# Nanobody mutants against a Companilactobacillus transcription regulator

Target, a transcription regulator from Companilactobacillus: MDRIFGILIKNVSNDLNRDAEKFAVTLDLTRMQMSIIDYIARNESDRDIFQKDIEKEFNIRRASATSALKLMEKKDLLVRVPTQKDARLKRLILTTKSRQMTEKISDYFETTENMVNQIVGAKKISTVKEGLTKISDYFNK

Starting nanobody (VHH), numbered sequentially along the chain: EVQLVESGGGLVQTGDSLRLSCAASGSISGKFAGAWFRQAPGKQRELVARVLRNGFPMYADFAKVRFTISRDTAKQTVYLQMSSLRPEDTAVYYCAVFQNKDFYWGQGTQVTVSS

Folding the sequences together gives this model.
């Protein structure tokens, strides 16, 4: 059956988000908080991570990112630390609380990624990802 | 090289229980993730349950109450305990095992639930 592309994307996004929410709640996290923790953990050894990186990675508005990060700080999941160069520019640092979760979170995302690759097929998954990237690039011109 | 062999399928009646087993031949070093999928005639293969490398189980909504996934790391075996079976559970059940980047499928075992 051939559906409108946008409906397919919305349905898959909803399905993946609901699955991630099922896991995230076991850690007392929202799906977005879990994703932010995973992103910081994967990248912090290479560079400092700032709010603008969260906005870009998850394609969300500044106000939404601010609200999420404030709540995460309130929940002791991260701290925002002024840089020495610019005290207004605050780097995001995971707390001990969230670092204790990073292996479990990585396990979830890695397992889920590999499962999706197998469902779609290793031959086809690269083509699907390339197509999604092209569409995203077109609309973000 | 890892090969997965499912067993435990068969013909049962509504309300019965079955335990599916999936044993890996060949060496799997360390902890592994496991999953069960099913495919009913004319339908797409769908996830039933999975167990992450740390042992945490996750379920599809339809399986949450009636099915239990577990894993025995020493025996390199993944289990699916199914209870209160219904005709809509009729399908070929496929085991999958994931370690690192390697994903292995079993050949499937038929479960048929008569009314």
């Amino acid at each position: 059956m051939d559906r409108i592309f946008g409906i397919l994307i919305k349905n898959v996004s909803n399905d993946l988000n609901r699955d991630a929410e099922k896991f995230a709640v076991t850690l007392d996290l929202t799906r977005m908080q879990m994703s932010i923790i995973d992103y910081i953990a994967r990248n912090e050894s290479d560079r400092d991570i700032f709010q603008k990186d969260i906005e870009k990675e998850f394609n969300i508005r500044r106000a939404s990112a601010t609200s999420a990060l404030k709540l995460m700080e309130k929940k002791d999941l991260l701290v925002r630390v002024p840089t020495q160069k610019d005290a207004r520019l605050k780097r995001l640092i995971l707390t001990t609380k969230s670092r204790q979760m990073t292996e479990k979170i990585s396990d979830y995302f890695e397992t889920t990624e590999n499962m999706v690759n197998q469902i779609v097929g290793a031959k086809k998954i690269s083509t699907v990802k390339e197509g999604l990237t092209k569409i995203s690039d077109y609309f973000n011109k | 090289e890892v090969q997965l062999v499912e067993s435990g399928g068969g013909l049962v009646q509504t309300g019965d229980s079955l335990r599916l087993s999936c044993a890996a031949s060949g060496s799997i070093s360390g902890k592994f993730a496991g999953a069960w999928f099913r495919q009913a005639p004319g339908k797409q293969r769908e996830l039933v349950a999975r167990v992450l490398r740390n042992g945490f189980p996750m379920y599809a909504d339809f399986a949450k109450v009636r099915f239990t996934i577990s894993r025995d790391t020493a025996k390199q075996t993944v289990y699916l305990q199914m209870s209160s079976l219904r005709p809509e559970d009729t399908a070929v059940y496929y085991c999958a095992v994931f370690q690192n980047k390697d994903f292995y499928w079993g050949q499937g075992t038929q479960v048929t639930v008569s009314s």

All structures and effects on binding described here are computational predictions, not measurements.

## Asn54Leu and Asn100Gly

The mutant carrying Asn54Leu in CDR2 and Asn100Gly in CDR3 is predicted to bind far more tightly than the starting design. Both positions keep their backbone hydrogen bonds, 54 to target Asp107 and 100 to target Asn114. Leucine also settles against target Glu103, Lys104 and Asp107, whose side chains offer nonpolar carbon beneath their charged tips. Elsewhere, nanobody Phe37 loses target Ile119 and nanobody Phe103 loses target Met115.

The new packing plausibly helps, but the credit cannot be divided between the mutations. This mutant becomes the template, the best design so far, on which further mutants are built and against which they are compared.

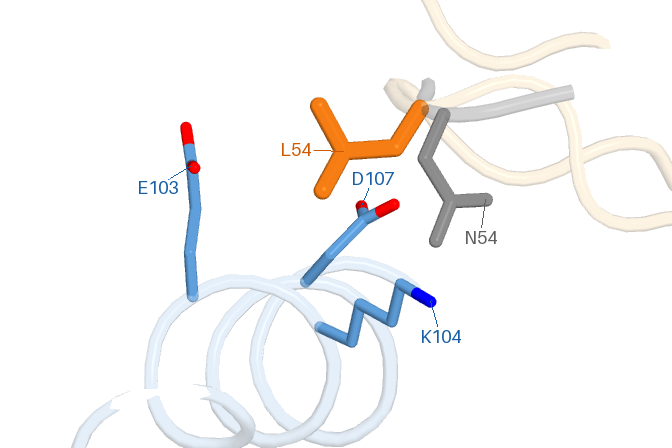
Asn54Leu beside target Glu103, Lys104 and Asp107, with the old side chain in gray, the new one in orange and target residues in blue. The close-ups each come from a single predicted structure, whose polar contacts are dashed; the discussion ignores those that don't recur across predictions.

## Phe98Leu

Phe98Leu, in CDR3, leaves predicted binding essentially unchanged. Phenylalanine lies against target Asn114 and Met115, whereas leucine meets Thr111 and Asn114, and nanobody Phe103 regains Met115. The site appears to accept either hydrophobic side chain, and the template keeps Phe98.

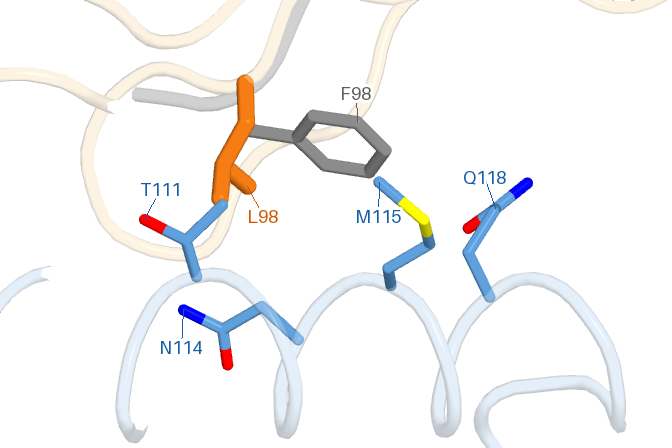
Phe98Leu with target Thr111, Asn114, Met115 and Gln118.

## Arg50Asn and Phe56Thr

Together, the CDR2 mutations Arg50Asn and Phe56Thr are predicted to diminish binding. Arg50 forms a salt bridge with target Asp19, donates a hydrogen bond to Thr112 and rests against Met115. The shorter, neutral asparagine retains only Met115. At position 56, threonine still touches target Phe23 but loses Thr26. Nanobody Met58 also trades target Tyr108 for Asp19 and Lys22. Either mutation could account for the decline, and neither is kept.

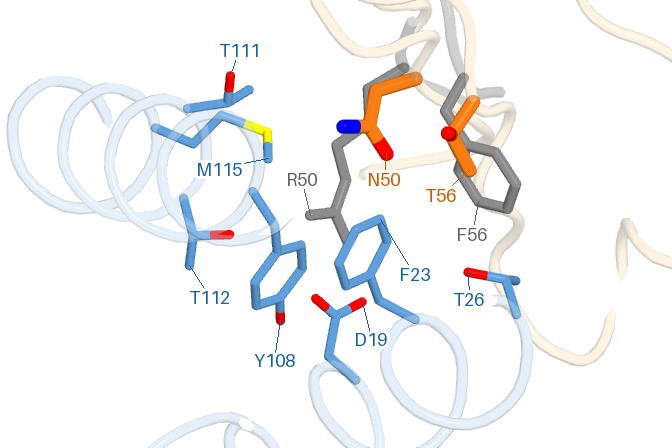
Arg50Asn and Phe56Thr with target Asp19, Phe23, Thr26, Tyr108, Thr111, Thr112 and Met115.

## Gly30Arg

The Gly30Arg mutant ranks about level with the template. Neither residue at this CDR1 position makes a stable contact with the target, so the added charge has no evident partner. Gly30 stays.

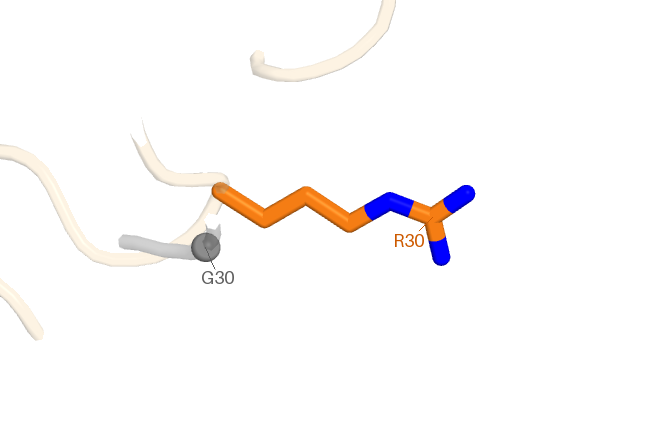
Gly30Arg, with no target residue near enough to be drawn.

## Leu54Tyr

The predicted effect of Leu54Tyr is negative. Tyrosine keeps the backbone hydrogen bond to target Asp107, stays against Glu103 and Asp107, and adds a hydrogen bond to Glu103, but it loses Lys104. The flat ring may fit this helical surface less well than a compact, branched side chain, and the new bond evidently does not compensate. The template retains Leu54.

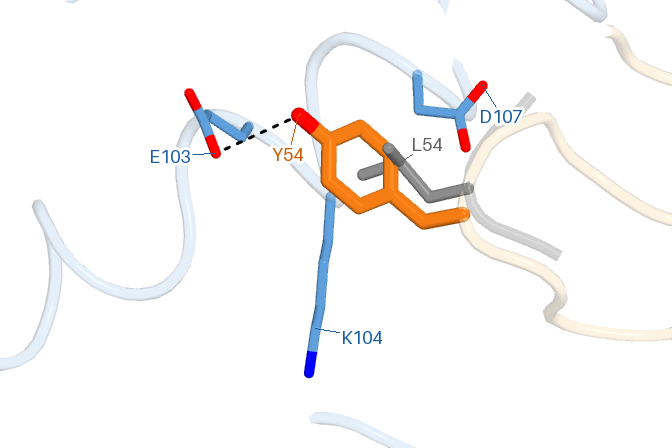
Leu54Tyr with target Glu103, Lys104 and Asp107.

## Leu54Lys and Phe103Gln

Combining Leu54Lys with the CDR3 mutation Phe103Gln gives a mutant that ranks far worse. Lys54 forms a salt bridge with target Glu103 and keeps the Asp107 contacts, but gives up leucine's packing against Glu103 and Lys104. Nanobody Gln103 still meets target Gln118, as the phenylalanine does, and nanobody Ala33 gains contact with target Thr111. Both mutations replace a hydrophobic side chain with a polar one, which may be the cost, although their shares are unknown. Both are discarded.

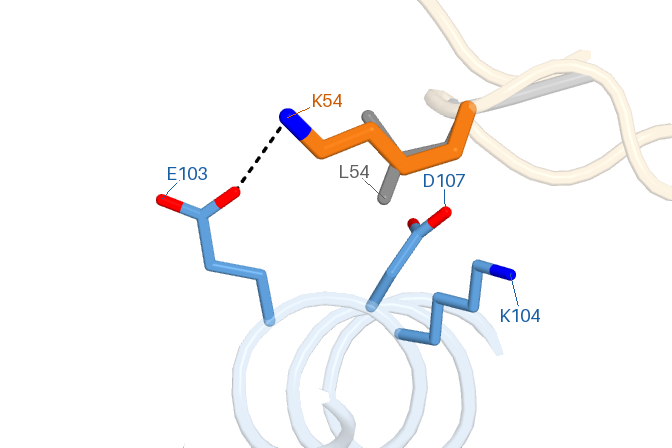
Leu54Lys with target Glu103, Lys104 and Asp107.

## Arg53Lys

Arg53Lys, in CDR2, makes no clear difference to predicted binding. Lysine preserves the packing and backbone hydrogen bond with target Asp107, while the salt bridge moves from Asp107 to Glu110. These acidic neighbors seem able to pair with either basic residue. Arg53 remains in the template.

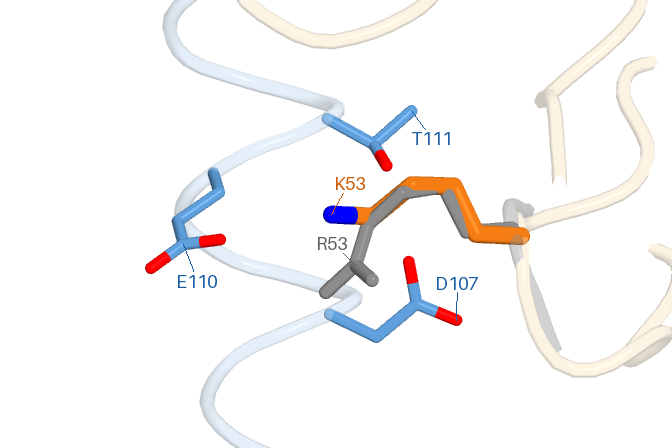
Arg53Lys with target Asp107, Glu110 and Thr111.

## Leu54Tyr and Phe103Leu

With Leu54Tyr and Phe103Leu together, the nanobody is predicted to bind much more weakly. Tyr54 again loses target Lys104, and here it makes no hydrogen bond to Glu103. Nanobody Leu103 maintains the contact with target Gln118. The drop exceeds that of Leu54Tyr alone, suggesting that Phe103Leu adds to it, although the contacts at that position do not show why. The template is unchanged.

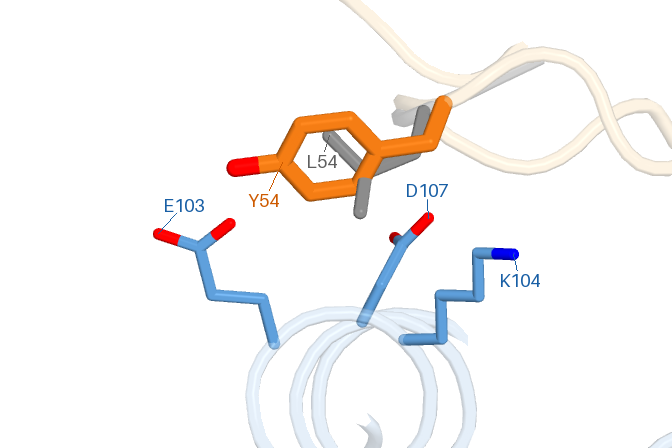
Leu54Tyr, from the double mutant, with target Glu103, Lys104 and Asp107.

## Arg50Met

Arg50Met is predicted to diminish binding. Methionine is long and flexible enough to keep the contact with target Met115, but the salt bridge to Asp19 and the hydrogen bond to Thr112 disappear. As with asparagine, touching Met115 seems insufficient without arginine's charged, hydrogen-bonding tip. Arg50 is retained.

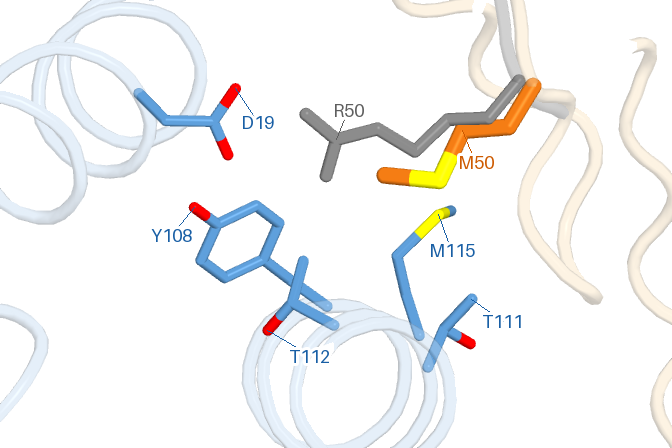
Arg50Met with target Asp19, Tyr108, Thr111, Thr112 and Met115.

## Arg50Gly and Phe103Leu

The mutant bearing Arg50Gly and Phe103Leu ranks far worse. Its placement on the target is too uncertain for new contacts to be assigned. Glycine has no side chain to reach target Asp19, Thr112 or Met115, and leucine removes the ring that lies against target Gln118. Either loss may contribute, and neither mutation is carried forward.

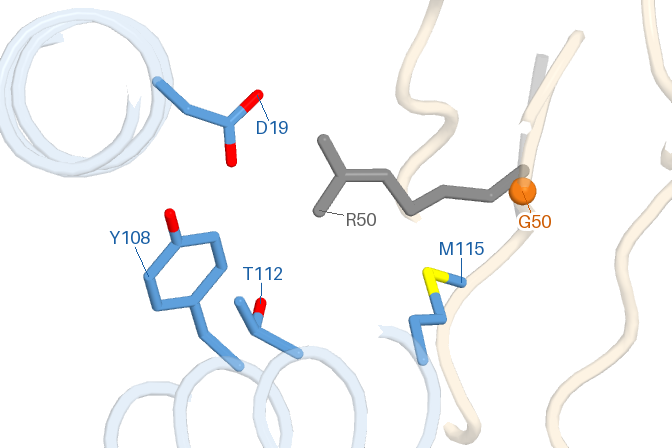
Arg50Gly with target Asp19, Tyr108, Thr112 and Met115.

## Phe56Glu and Met58Tyr

Paired in CDR2, Phe56Glu and Met58Tyr have a strongly negative predicted effect. Glu56 loses target Thr26 and places a charged side chain against the nonpolar ring of Phe23. Tyr58 touches target Asp19 in place of Phe23 and Tyr108, the aromatic residues that methionine covers. Poorer coverage of this hydrophobic patch is a likely cause, though it cannot be assigned to one mutation. The template keeps Phe56 and Met58.

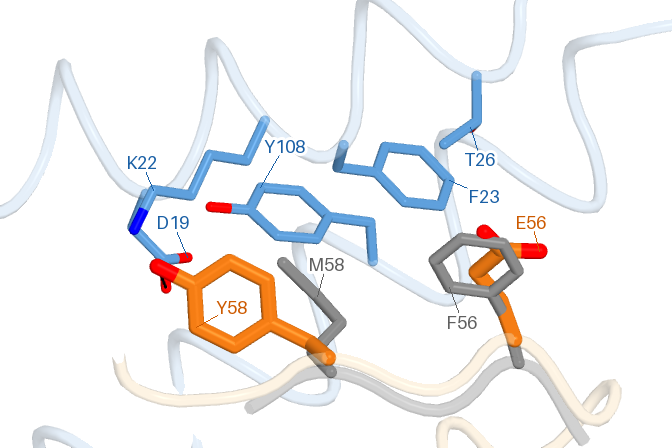
Phe56Glu and Met58Tyr with target Asp19, Lys22, Phe23, Thr26 and Tyr108.

## Leu54Arg

The Leu54Arg mutant is predicted to bind more weakly. Arginine retains leucine's contacts with target Glu103, Lys104 and Asp107 and adds a salt bridge to Glu103, so the contacts alone do not explain the result. Immobilizing a long side chain and stripping water from its charge may cost more than the bridge returns. Leu54 stays.

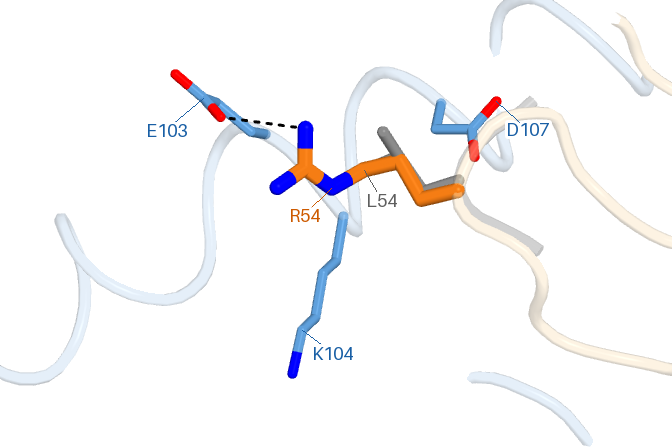
Leu54Arg with target Glu103, Lys104 and Asp107.

## Arg53Lys and Leu54Trp

Introducing Arg53Lys alongside Leu54Trp produces a mutant that ranks worse. Trp54 touches target Glu103, Lys104 and Asp107, as leucine does, and both positions keep their backbone hydrogen bonds to Asp107. Lys53, however, now forms no salt bridge. Because Arg53Lys alone is about neutral, the bulky tryptophan is the likelier cause, perhaps by fitting poorly or by disturbing its neighbor. Neither mutation is adopted.

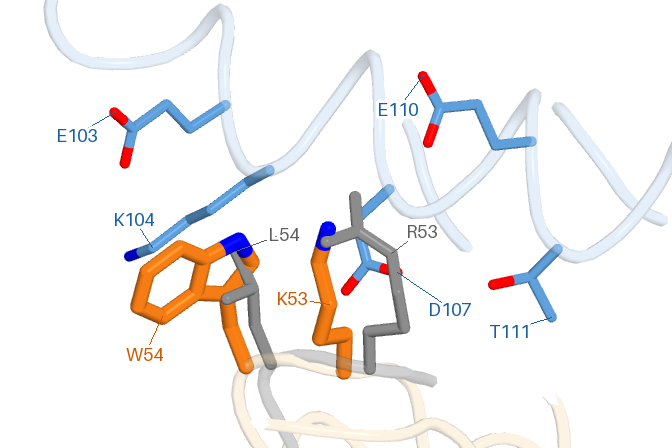
Arg53Lys and Leu54Trp with target Glu103, Lys104, Asp107, Glu110 and Thr111.

## Leu52Phe

Leu52Phe, in CDR2, is predicted to boost binding. Phenylalanine keeps the contacts with target Tyr108 and Thr111 and exchanges Phe23 for Asp107. Nearby, nanobody Phe56 leaves target Thr26 and gains Lys104 and Asp107 while still touching Phe23. The two nanobody rings appear to cover the target helix around Asp107 and Tyr108 more fully. This mutant becomes the template.

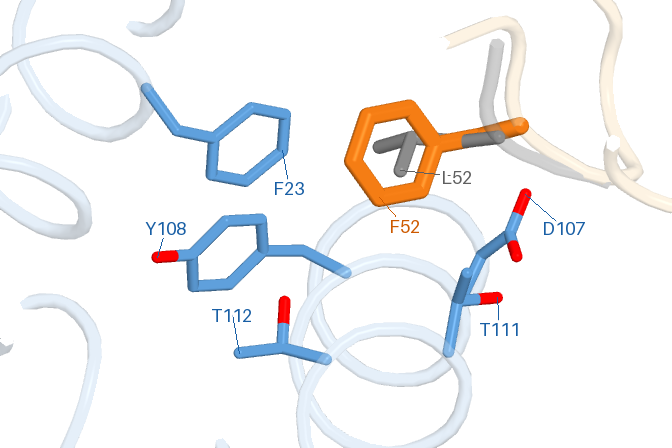
Leu52Phe with target Phe23, Asp107, Tyr108, Thr111 and Thr112.

## Ala33Leu and Phe56Leu

Ala33Leu in CDR1, combined with Phe56Leu, is predicted to weaken binding greatly. Leu33 presses against target Thr111, which alanine only grazes. Leu56 retains target Phe23 and Lys104 but loses Asp107. Crowding at position 33 or loss of the ring at 56 could be responsible, and this mutant cannot distinguish them. Neither mutation is kept.

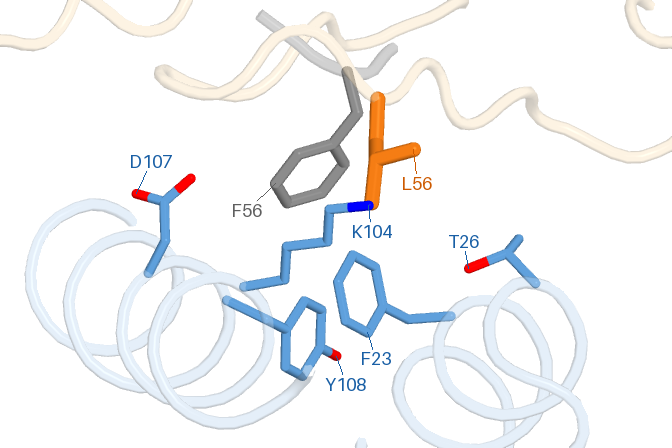
Phe56Leu with target Phe23, Thr26, Lys104, Asp107 and Tyr108.

## Final design

The best design overall carries Leu52Phe, Asn54Leu and Asn100Gly. It ranks far better than the starting nanobody, and its interface is predicted with confidence.

Final sequence: EVQLVESGGGLVQTGDSLRLSCAASGSISGKFAGAWFRQAPGKQRELVARVFRLGFPMYADFAKVRFTISRDTAKQTVYLQMSSLRPEDTAVYYCAVFQGKDFYWGQGTQVTVSS

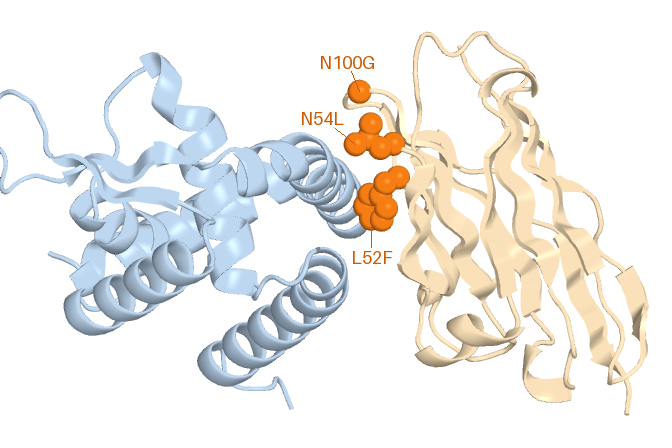
The final complex, with the target in pale blue, the nanobody in pale orange and side chains that differ from the start as orange spheres.

## What the predictions favor against this target

The predictions favor a largely hydrophobic CDR2 set against the target's helices. Nanobody Phe52, Phe56 and Met58 together cover target Phe23, Tyr108 and their neighbors, and phenylalanine outperforms leucine at 52. Position 54 does best with leucine against target Glu103, Lys104 and Asp107. Despite those charges, every aromatic or basic replacement tried there, alone or in a pair, ranks worse, even when it adds a hydrogen bond or salt bridge.

Charge is favored at specific sites. Nanobody position 50 prefers arginine, which pairs with target Asp19, while position 53 accepts arginine or lysine beside target Asp107 and Glu110. Framework Asp61 pairs with target Lys22, and framework Phe37 and Leu47 lie against target Met115, but these positions are untested. Backbone hydrogen bonds run from nanobody positions 53 and 54 to target Asp107, from 59 to Lys22 and from Gly100 to Asn114. In CDR3, position 98 accepts phenylalanine or leucine, and Phe103 appears worth keeping against target Gln118.

The predictions argue against removing Arg50 or putting bulk or charge at nanobody position 54, and they show no gain from arginine at position 30, away from the target. Replacing Phe56 or Phe103, or enlarging Ala33 or Met58, also looks unfavorable, though that evidence comes only from double mutants.